The target is a bacterial NifU N-terminal domain protein of the NIF system for FeS cluster assembly: MYYSKTILKRFLSPKFMGKITKPDGVGNTQNLKCGDVMKIYLKVSKKQGKEVISEIKFETMGCGHAIASTDMICELALGKTLEQAKKIKFSDVALKLGQMPPQKLHCSSLAQYALQQAIFDYEKKHLKPKATPKKN

The starting design is a 93-residue minibinder: SEAERRRRHRRDLRRFNERSARFLERGDVEGALRYLEREARRYRSQPQSQILIELFLDELDFYRALFRLYEEGDAADRRLIVREFRREAARRQ

In silico complex, binder last:
């Protein structure tokens, strides 16, 4: 099994690990098999009339592969529109990091799901239906 | 139970990270690699779910690559690698 220096260096010095104090969206997921958790924080701004990810951070208790994969997904998502970021997949991450074993693709899906949850959280907070039912 | 197996997995990784850090702090990469290979054989032989065995062995493959980077890297890489093993062990308490 092969791990590139890119994967190892992202594990050792991740660019996007941390918190955002007042995020616009937060996504949380948990890997039920190993109990690892993933949290992604994002801020959204408008650029040329479109909502784009202007800041992104993550926290995880996951393995080194999860850290490296999530850091790469955050890099790919930064500056993208919300619709572009929703489409980021494992294969995009694997292309940037090098080859991955098939079983690692399943464990690495936490970052993709957490990103999608963070975007959904933002969109839910900015949805304003006219018949605004106050719901518990 | 699944919860008991996950707790064992976390304990095994904590111990592995603590002991690996001690090997590397002594500069004993060959000792660290022998320890890793012993732990891989031990975990594979245990009567537990195949999924947990594969998760543990996959993580050890990543740590094996870190030990190889320790051998080939500069002093800054080595300090980062030792720090990371210690930090992961502390997080898993």
């Amino acid at each position: 099994m092969y791990y590139s220096k890119t994967i190892l260096k992202r594990f050792l010095s991740p660019k996007f690990m941390g918190k955002i104090t007042k995020p616009d969206g937060v996504g949380n997921t948990q890997n039920l098999k190993c109990g690892d958790v993933m949290k992604i924080y994002l801020k959204v701004s408008k650029k040329q009339g479109k909502e784009v990810i202007s800041e992104i951070k993550f926290e995880t208790m996951g393995c080194g592969h999860a850290i490296a994969s999530t850091d790469m997904i955050c890099e790919l998502a930064l500056g993208k529109t919300l619709e572009q970021a929703k489409k980021i997949k494992f294969s995009d991450v694997a292309l940037k990091l090098g080859q991955m074993p098939p079983q690692k693709l399943h464990c690495s899906s936490l970052a993709q799901y957490a990103l999608q949850q963070a975007i959904f959280d933002y969109e839910k907070k900015h949805l304003k239906p006219k018949a605004t039912p106050k719901k518990n | 139970s699944e919860a008991e197996r996950r707790r064992r997995h976390r304990r095994d990784l904590r111990r592995f990270n603590e002991r690996s850090a001690r090997f590397l702090e002594r500069g004993d990469v060959e000792g660290a690699l022998r320890y890793l290979e012993r732990e891989a054989r031990r975990y594979r032989s245990q009567p537990q779910s195949q999924i947990l065995i594969e998760l543990f062995l996959d993580e050890l493959d990543f740590y094996r690559a870190l030990f190889r980077l320790y051998e080939e890297g500069d002093a800054a890489d080595r300090r980062l690698i030792v720090r990371e093993f210690r930090r992961e062990a502390a997080r898993r308490q």

The site combines a hydrophobic patch, formed by target Tyr3, Ile7, Leu8, Phe11 and Leu12, with the loops around target Cys34 and Cys63. The binder covers it mainly with helices 3 and 4. Below, residues belong to the binder unless marked as the target's, and the parent is the best design so far.

All structures and outcomes are computed rather than measured, with each effect taken from a comparison of predicted interfaces.

## Positions 73 and 92

What does G73A/R92Y do to the starting design? Predicted binding is reduced. Loop residue Gly73 has no stable target contact, while Arg92 on helix 4 only grazes target Met61, Gly62 and Cys63. The candidate cannot be placed reliably, and such sparse contacts do not explain why.

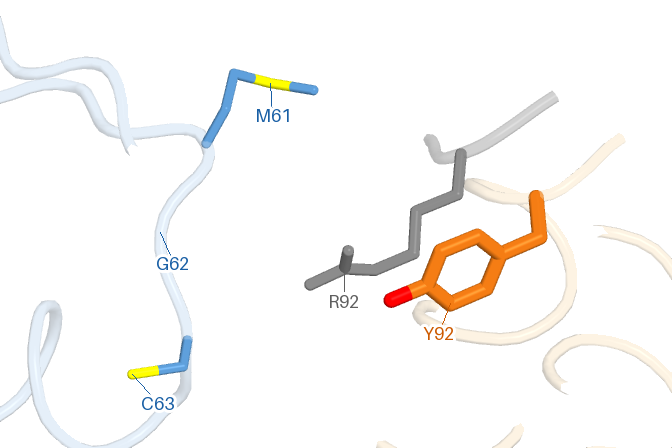
R92Y beside target Met61, Gly62 and Cys63, with the old side chain gray, the new one orange and target residues blue. In every panel, a dashed line is a polar contact in that particular model; only those that persist from model to model count as bonds in the text.

## Positions 52 and 77

How does L52Y/D77E compare? It scores above the start and becomes the parent. On helix 3, Leu52 merely brushes target Lys33, whereas Tyr52 rests against target Cys34. On helix 4, Asp77 has no steady partner, but the longer Glu77 forms a salt bridge with target Lys9. Glu59 also gains a hydrogen bond to the target's Gly64 backbone, and Leu69 meets target Lys5. Either substitution could be responsible.

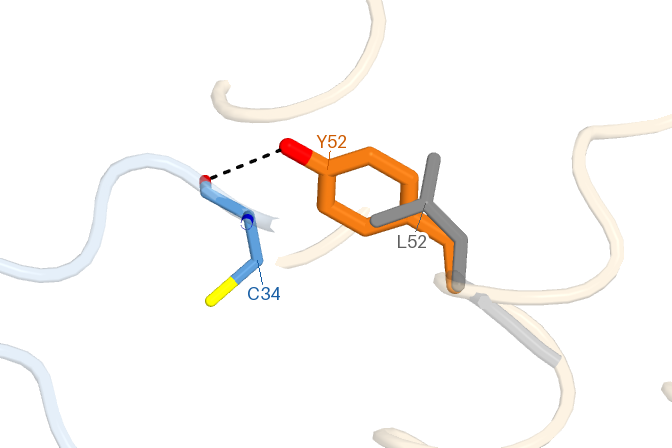
L52Y beside target Cys34, with the old binder laid onto the new pose.

## Positions 6 and 81

What follows from R6Y/I81R? A large predicted loss, with no dependable pose. In the parent, Arg6 on helix 1 lies against target Gly35, and Ile81 on helix 4 against target Leu12. A charge beside that leucine is plausibly costly, though the two effects cannot be separated.

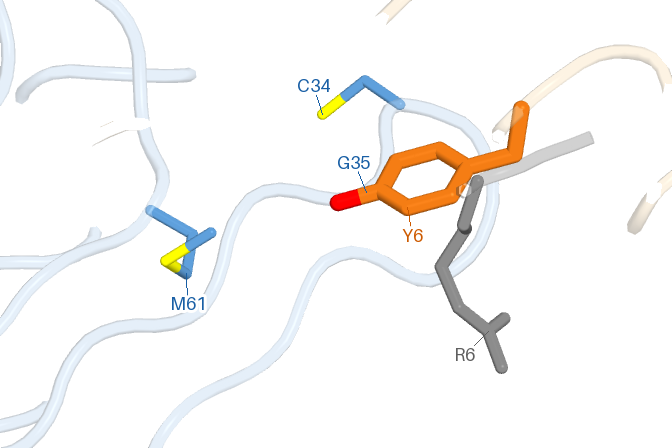
R6Y near target Cys34, Gly35 and Met61.

## Positions 58 and 69

Where does D58W/L69Q, both on helix 3, land? Far below the parent, and without a settled pose. Asp58 had paired with target Lys104, and Leu69 had packed against target Lys5 and Leu8. Tryptophan cannot supply the salt bridge and glutamine is more polar than leucine, so both may contribute.

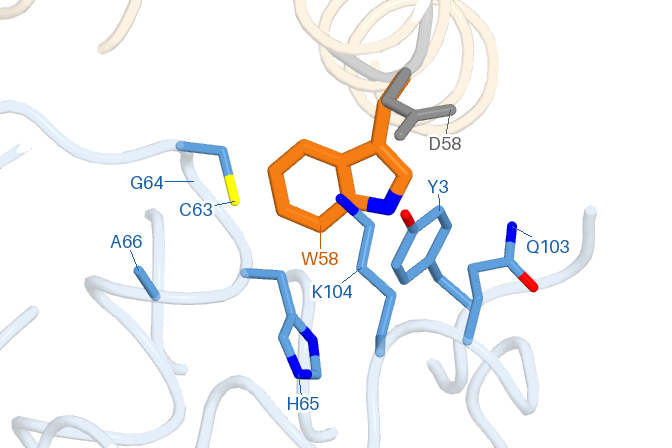
D58W, laid onto the parent's pose, near target Tyr3, His65 and Lys104.

## Positions 62 and 80

What happens with F62V/L80I? Computed binding goes down sharply, and placement becomes uncertain. Phe62 on helix 3 nestles among target Tyr3, Leu8, Phe11 and Gly64, a space valine is probably too short to fill. Leu80 on helix 4 only skims target Leu12 and Ser13, making it the less likely cause.

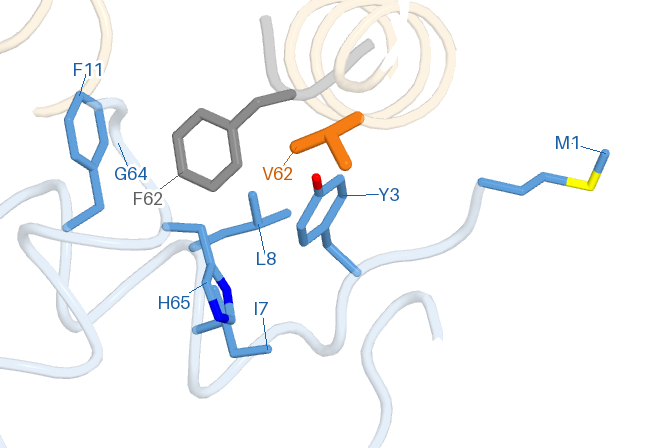
F62V, laid onto the parent's pose, among target Tyr3, Leu8, Phe11 and Gly64.

## Positions 62 and 91

And F62D/R91S? Predicted binding is about unchanged, so the parent stays. The binder adopts a different pose: Asp62, away from the hydrophobic patch, touches target Gln103, forms a salt bridge with target Lys104 and hydrogen-bonds to target His106. On helix 4, Arg91's hydrogen bonds to the backbone of target Thr60 and Gly62 give way to Ser91 grazing target Gln99. The new polar contacts may offset the losses, which does not mean that the patch accepts a charge.

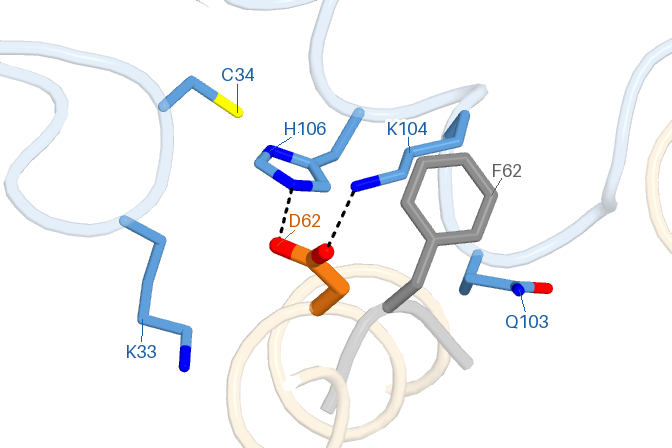
F62D near target Gln103, Lys104 and His106, with the old binder laid onto the new pose.

## Positions 52 and 62

How does Y52R/F62N fare? It scores below the parent, again in a different pose. Arg52 loses the tyrosine's contact with target Cys34, and Asn62 trades the hydrophobic patch for target Gln103 and His106. Neutral asparagine cannot make aspartate's salt bridge, which may leave less compensation.

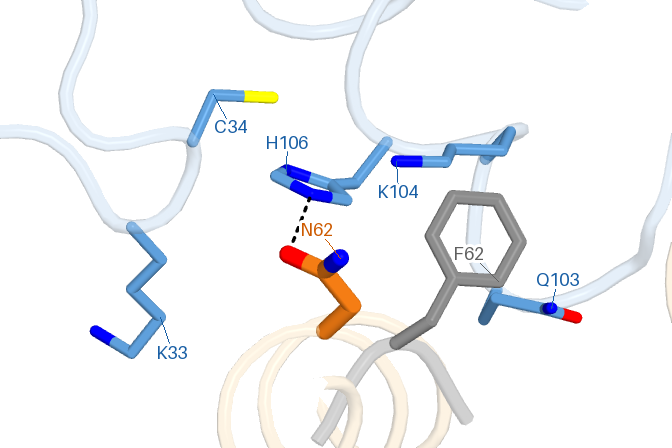
F62N near target Gln103, Lys104 and His106, with the old binder laid onto the new pose.

## Positions 6 and 59

What is the effect of R6I/E59Q? Computed binding holds roughly level, and neither substitution is kept. Ile6 touches target Cys34 where arginine touched target Gly35. On helix 3, Gln59 keeps glutamate's contact with target Cys63 but loses the hydrogen bond to target Gly64, and Arg91 loses its bonds to the target backbone too. These bonds appear dispensable here, or their loss is offset.

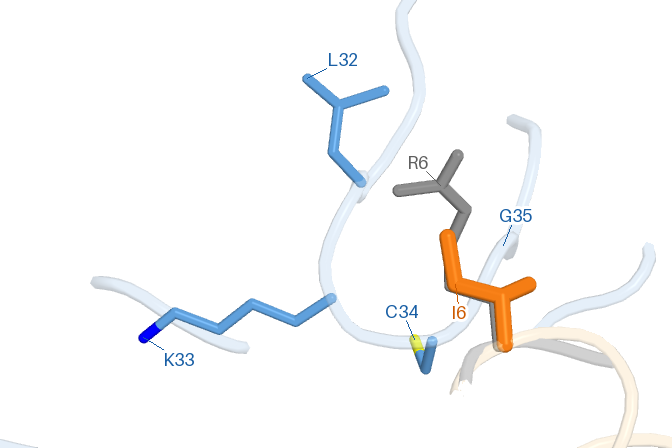
R6I beside target Cys34 and Gly35, with the old binder laid onto the new pose.

## Positions 77 and 84

What about E77R/E84H on helix 4? Predicted binding is greatly reduced, and no reliable pose emerges. Arginine replaces the acidic partner of target Lys9 with a like charge, which could repel it. Glu84 had lain against target Phe11 and Leu12, where a histidine ring may fit poorly.

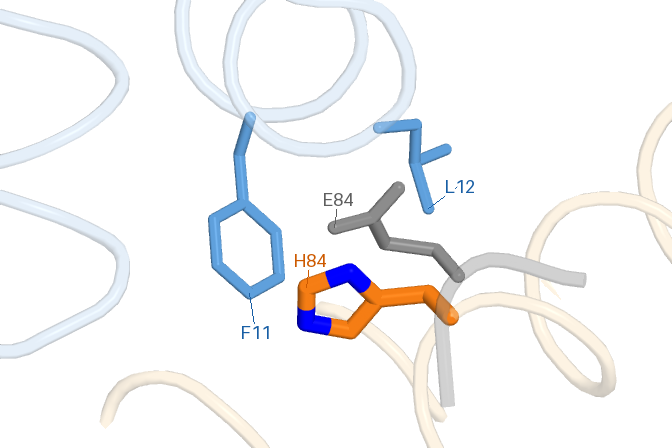
E84H beside target Phe11 and Leu12.

## Positions 10 and 62

Which way does R10Y/F62Y move computed binding? It goes down. On helix 1, Tyr10 loses arginine's contact with target Met61. Tyr62 still meets target Tyr3, Leu8 and Phe11, but exchanges target Gly64 for His65. The pose shifts, perhaps to accommodate the hydroxyl: Glu59 leaves target Cys63 and Gly64 for target Lys104, and Ala65 parts from target Leu8. A new hydrogen bond from Arg83 to the target's Leu12 backbone apparently does not make up the difference.

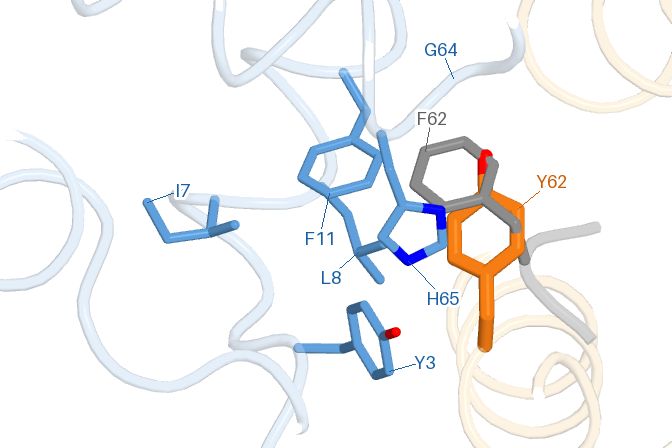
F62Y among target Tyr3, Leu8, Phe11, Gly64 and His65.

## Positions 81 and 92

How does helix 4 respond to I81L/R92I? With a large predicted loss and no trustworthy pose. Ile81 had rested on target Leu12, while Arg92 hardly reached target Gly62. Isoleucine's branching may matter, but both positions have appeared in earlier losses, and the contacts do not settle the cause.

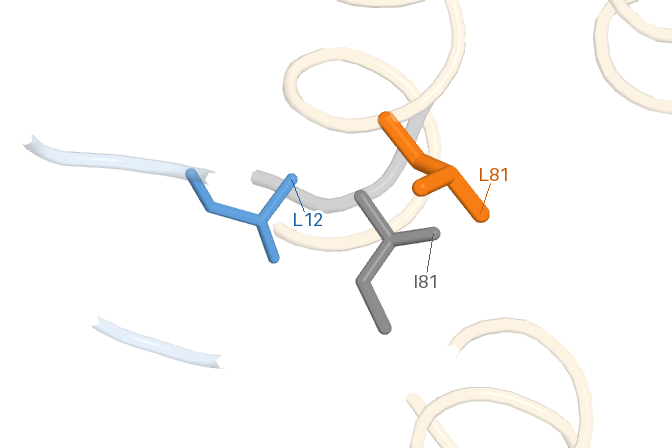
I81L beside target Leu12.

## Positions 62 and 88

Where does F62Y/E88L stand? It scores far below the parent and cannot be positioned with confidence. Both Phe62 and helix 4's Glu88 had contacted target Phe11, so the pair may disturb the packing around that ring. Both candidates carrying Tyr62 lose ground, though neither isolates it.

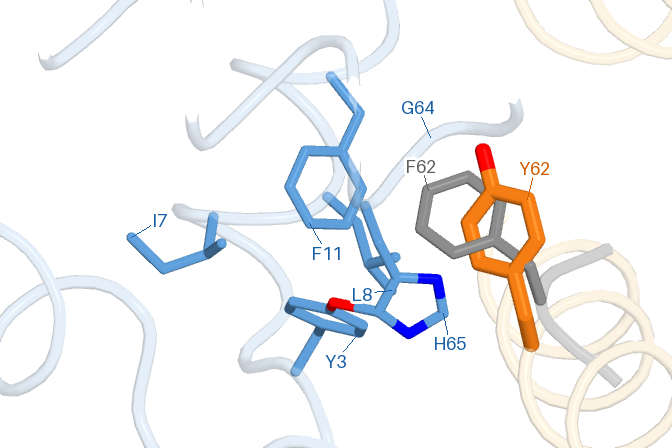
F62Y near target Tyr3, Ile7, Leu8 and Phe11.

## Positions 61 and 65

What comes of D61N/A65I on helix 3? Computed binding drops steeply, leaving the pose unresolved. Asp61 only brushes target Tyr3, but Ala65 fits against target Tyr3 and Leu8. Where a methyl group already reaches the target, isoleucine may be too bulky.

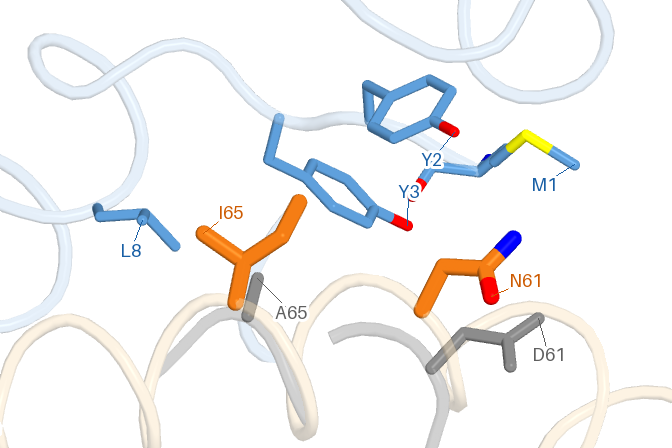
A65I and D61N, laid onto the parent's pose, near target Tyr3 and Leu8.

## Positions 80 and 87

How does L80I/R87H on helix 4 compare? It scores about level with the parent, which is retained. Ile80 settles against target Leu12, which leucine only skimmed, while His87 gives up arginine's faint contact with target Leu12 and Pro14. This tolerance suggests that F62V drove the loss in F62V/L80I.

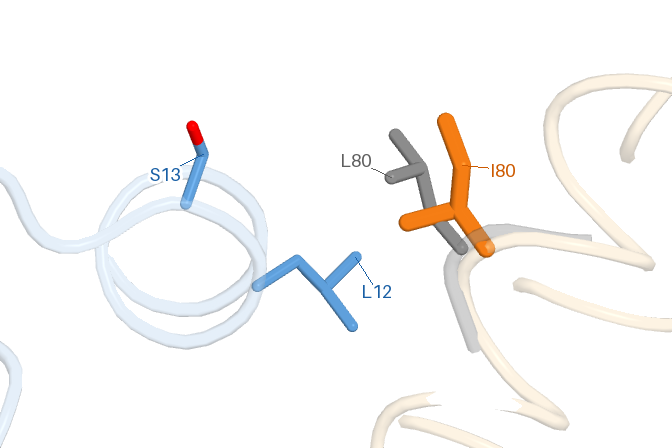
L80I beside target Leu12 and Ser13.

## Positions 51 and 59

What does I51G/E59A do on helix 3? Predicted binding is much reduced, with no clear placement. Ile51 had leaned on target Lys33, and Glu59 had engaged target Cys63 and the backbone of target Gly64. Trimming both side chains probably removes that support, and glycine may also loosen the helix.

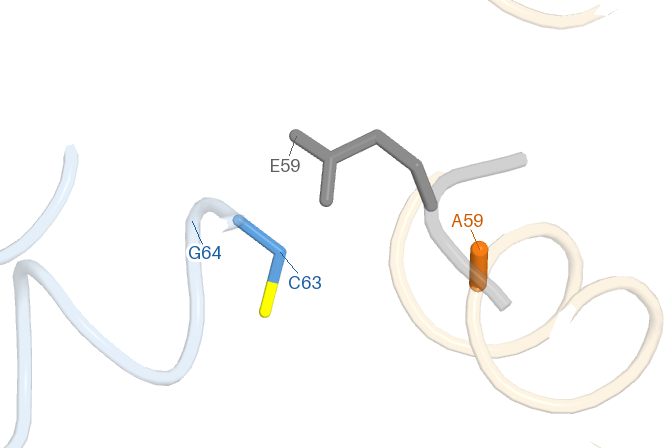
E59A beside target Cys63 and Gly64.

## Positions 6 and 77

And R6Q/E77T? Predicted binding is essentially unchanged, and the parent stays. Neither new residue holds a steady contact, so the packing against target Gly35 and the salt bridge with target Lys9 both disappear. That bridge therefore seems optional, and may not explain the gain from L52Y/D77E.

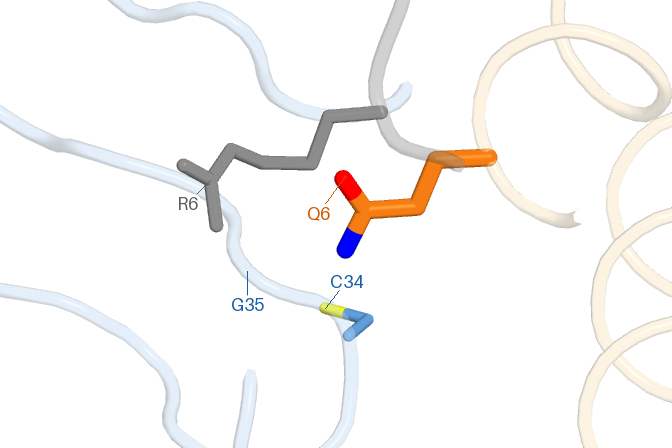
R6Q near target Cys34 and Gly35.

## Positions 58 and 69 again

What results from D58F/L69I? A large predicted loss, with an uncertain pose. Phenylalanine cannot keep the salt bridge to target Lys104, while isoleucine reshapes the side chain facing target Lys5 and Leu8. Since position 69 stays hydrophobic this time, suspicion falls on the aromatic ring at 58, although it is never tested alone.

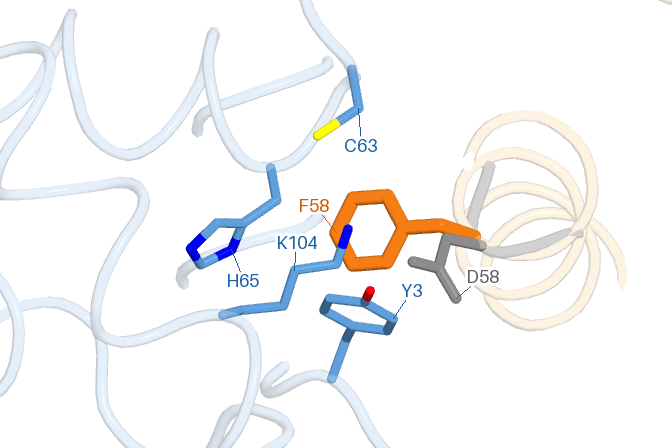
D58F, laid onto the parent's pose, near target Tyr3, Cys63, His65 and Lys104.

## Positions 55 and 84

How does L55Q/E84A fare? Predicted binding is greatly improved, and the candidate becomes the parent. On helix 3, Gln55 only grazes target Cys34, where leucine had packed. Ala84 keeps glutamate's contact with target Phe11 but not with target Leu12, and Arg87 now lies against target Pro14 and Met17. Removing a charged side chain from the hydrophobic patch may let helix 4 seat better, though the credit belongs to the pair.

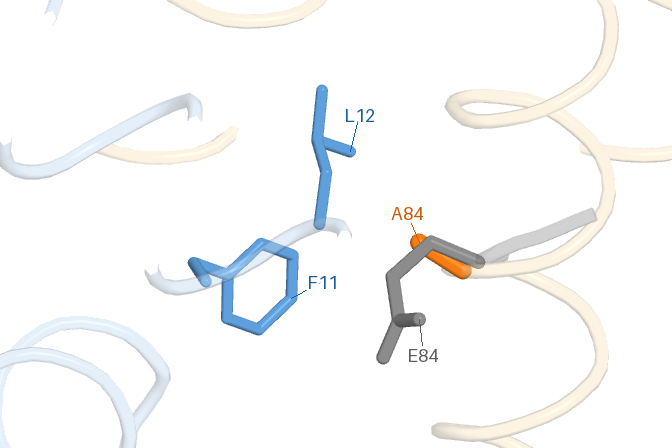
E84A beside target Phe11 and Leu12.

## What this target wants

The best design carries L52Y/L55Q/D77E/E84A and scores far above the start, with a confidently predicted interface: SEAERRRRHRRDLRRFNERSARFLERGDVEGALRYLEREARRYRSQPQSQIYIEQFLDELDFYRALFRLYEEGDAAERRLIVRAFRREAARRQ

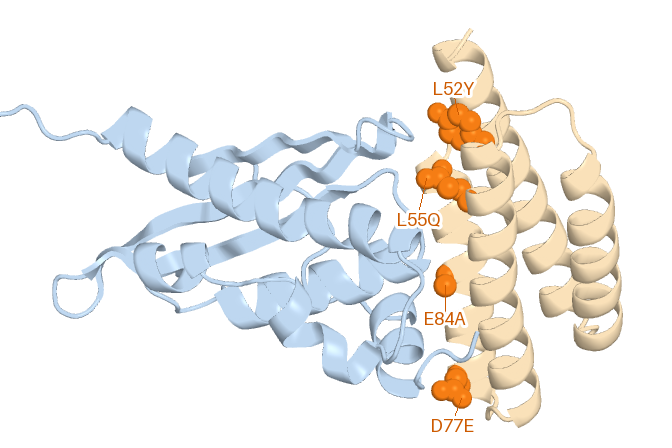
The final complex, with the target pale blue, the binder pale orange and side chains that differ from the start as orange spheres.

The predictions favor a closely fitted nonpolar face over target Tyr3, Leu8, Phe11 and Leu12: aromatic Phe62, aliphatic Leu66, Leu69 and Ile81, and small residues at 65 and 84. Around it, long polar side chains reach the target backbone, with Glu59 bonding to target Gly64, Arg87 to target Phe11, and Arg91 to target Thr60 and Gly62. Glu72 and Glu77 pair with target Lys5 and Lys9, though some of these polar contacts can be lost at little predicted cost.

Because substitutions come in pairs, the cautions are inferences. The predictions disfavor valine, asparagine or tyrosine at 62, bulk at 65 or 84, an aromatic residue at 58, a positive charge at 77, replacing Ile81, and trimming 51 and 59 together.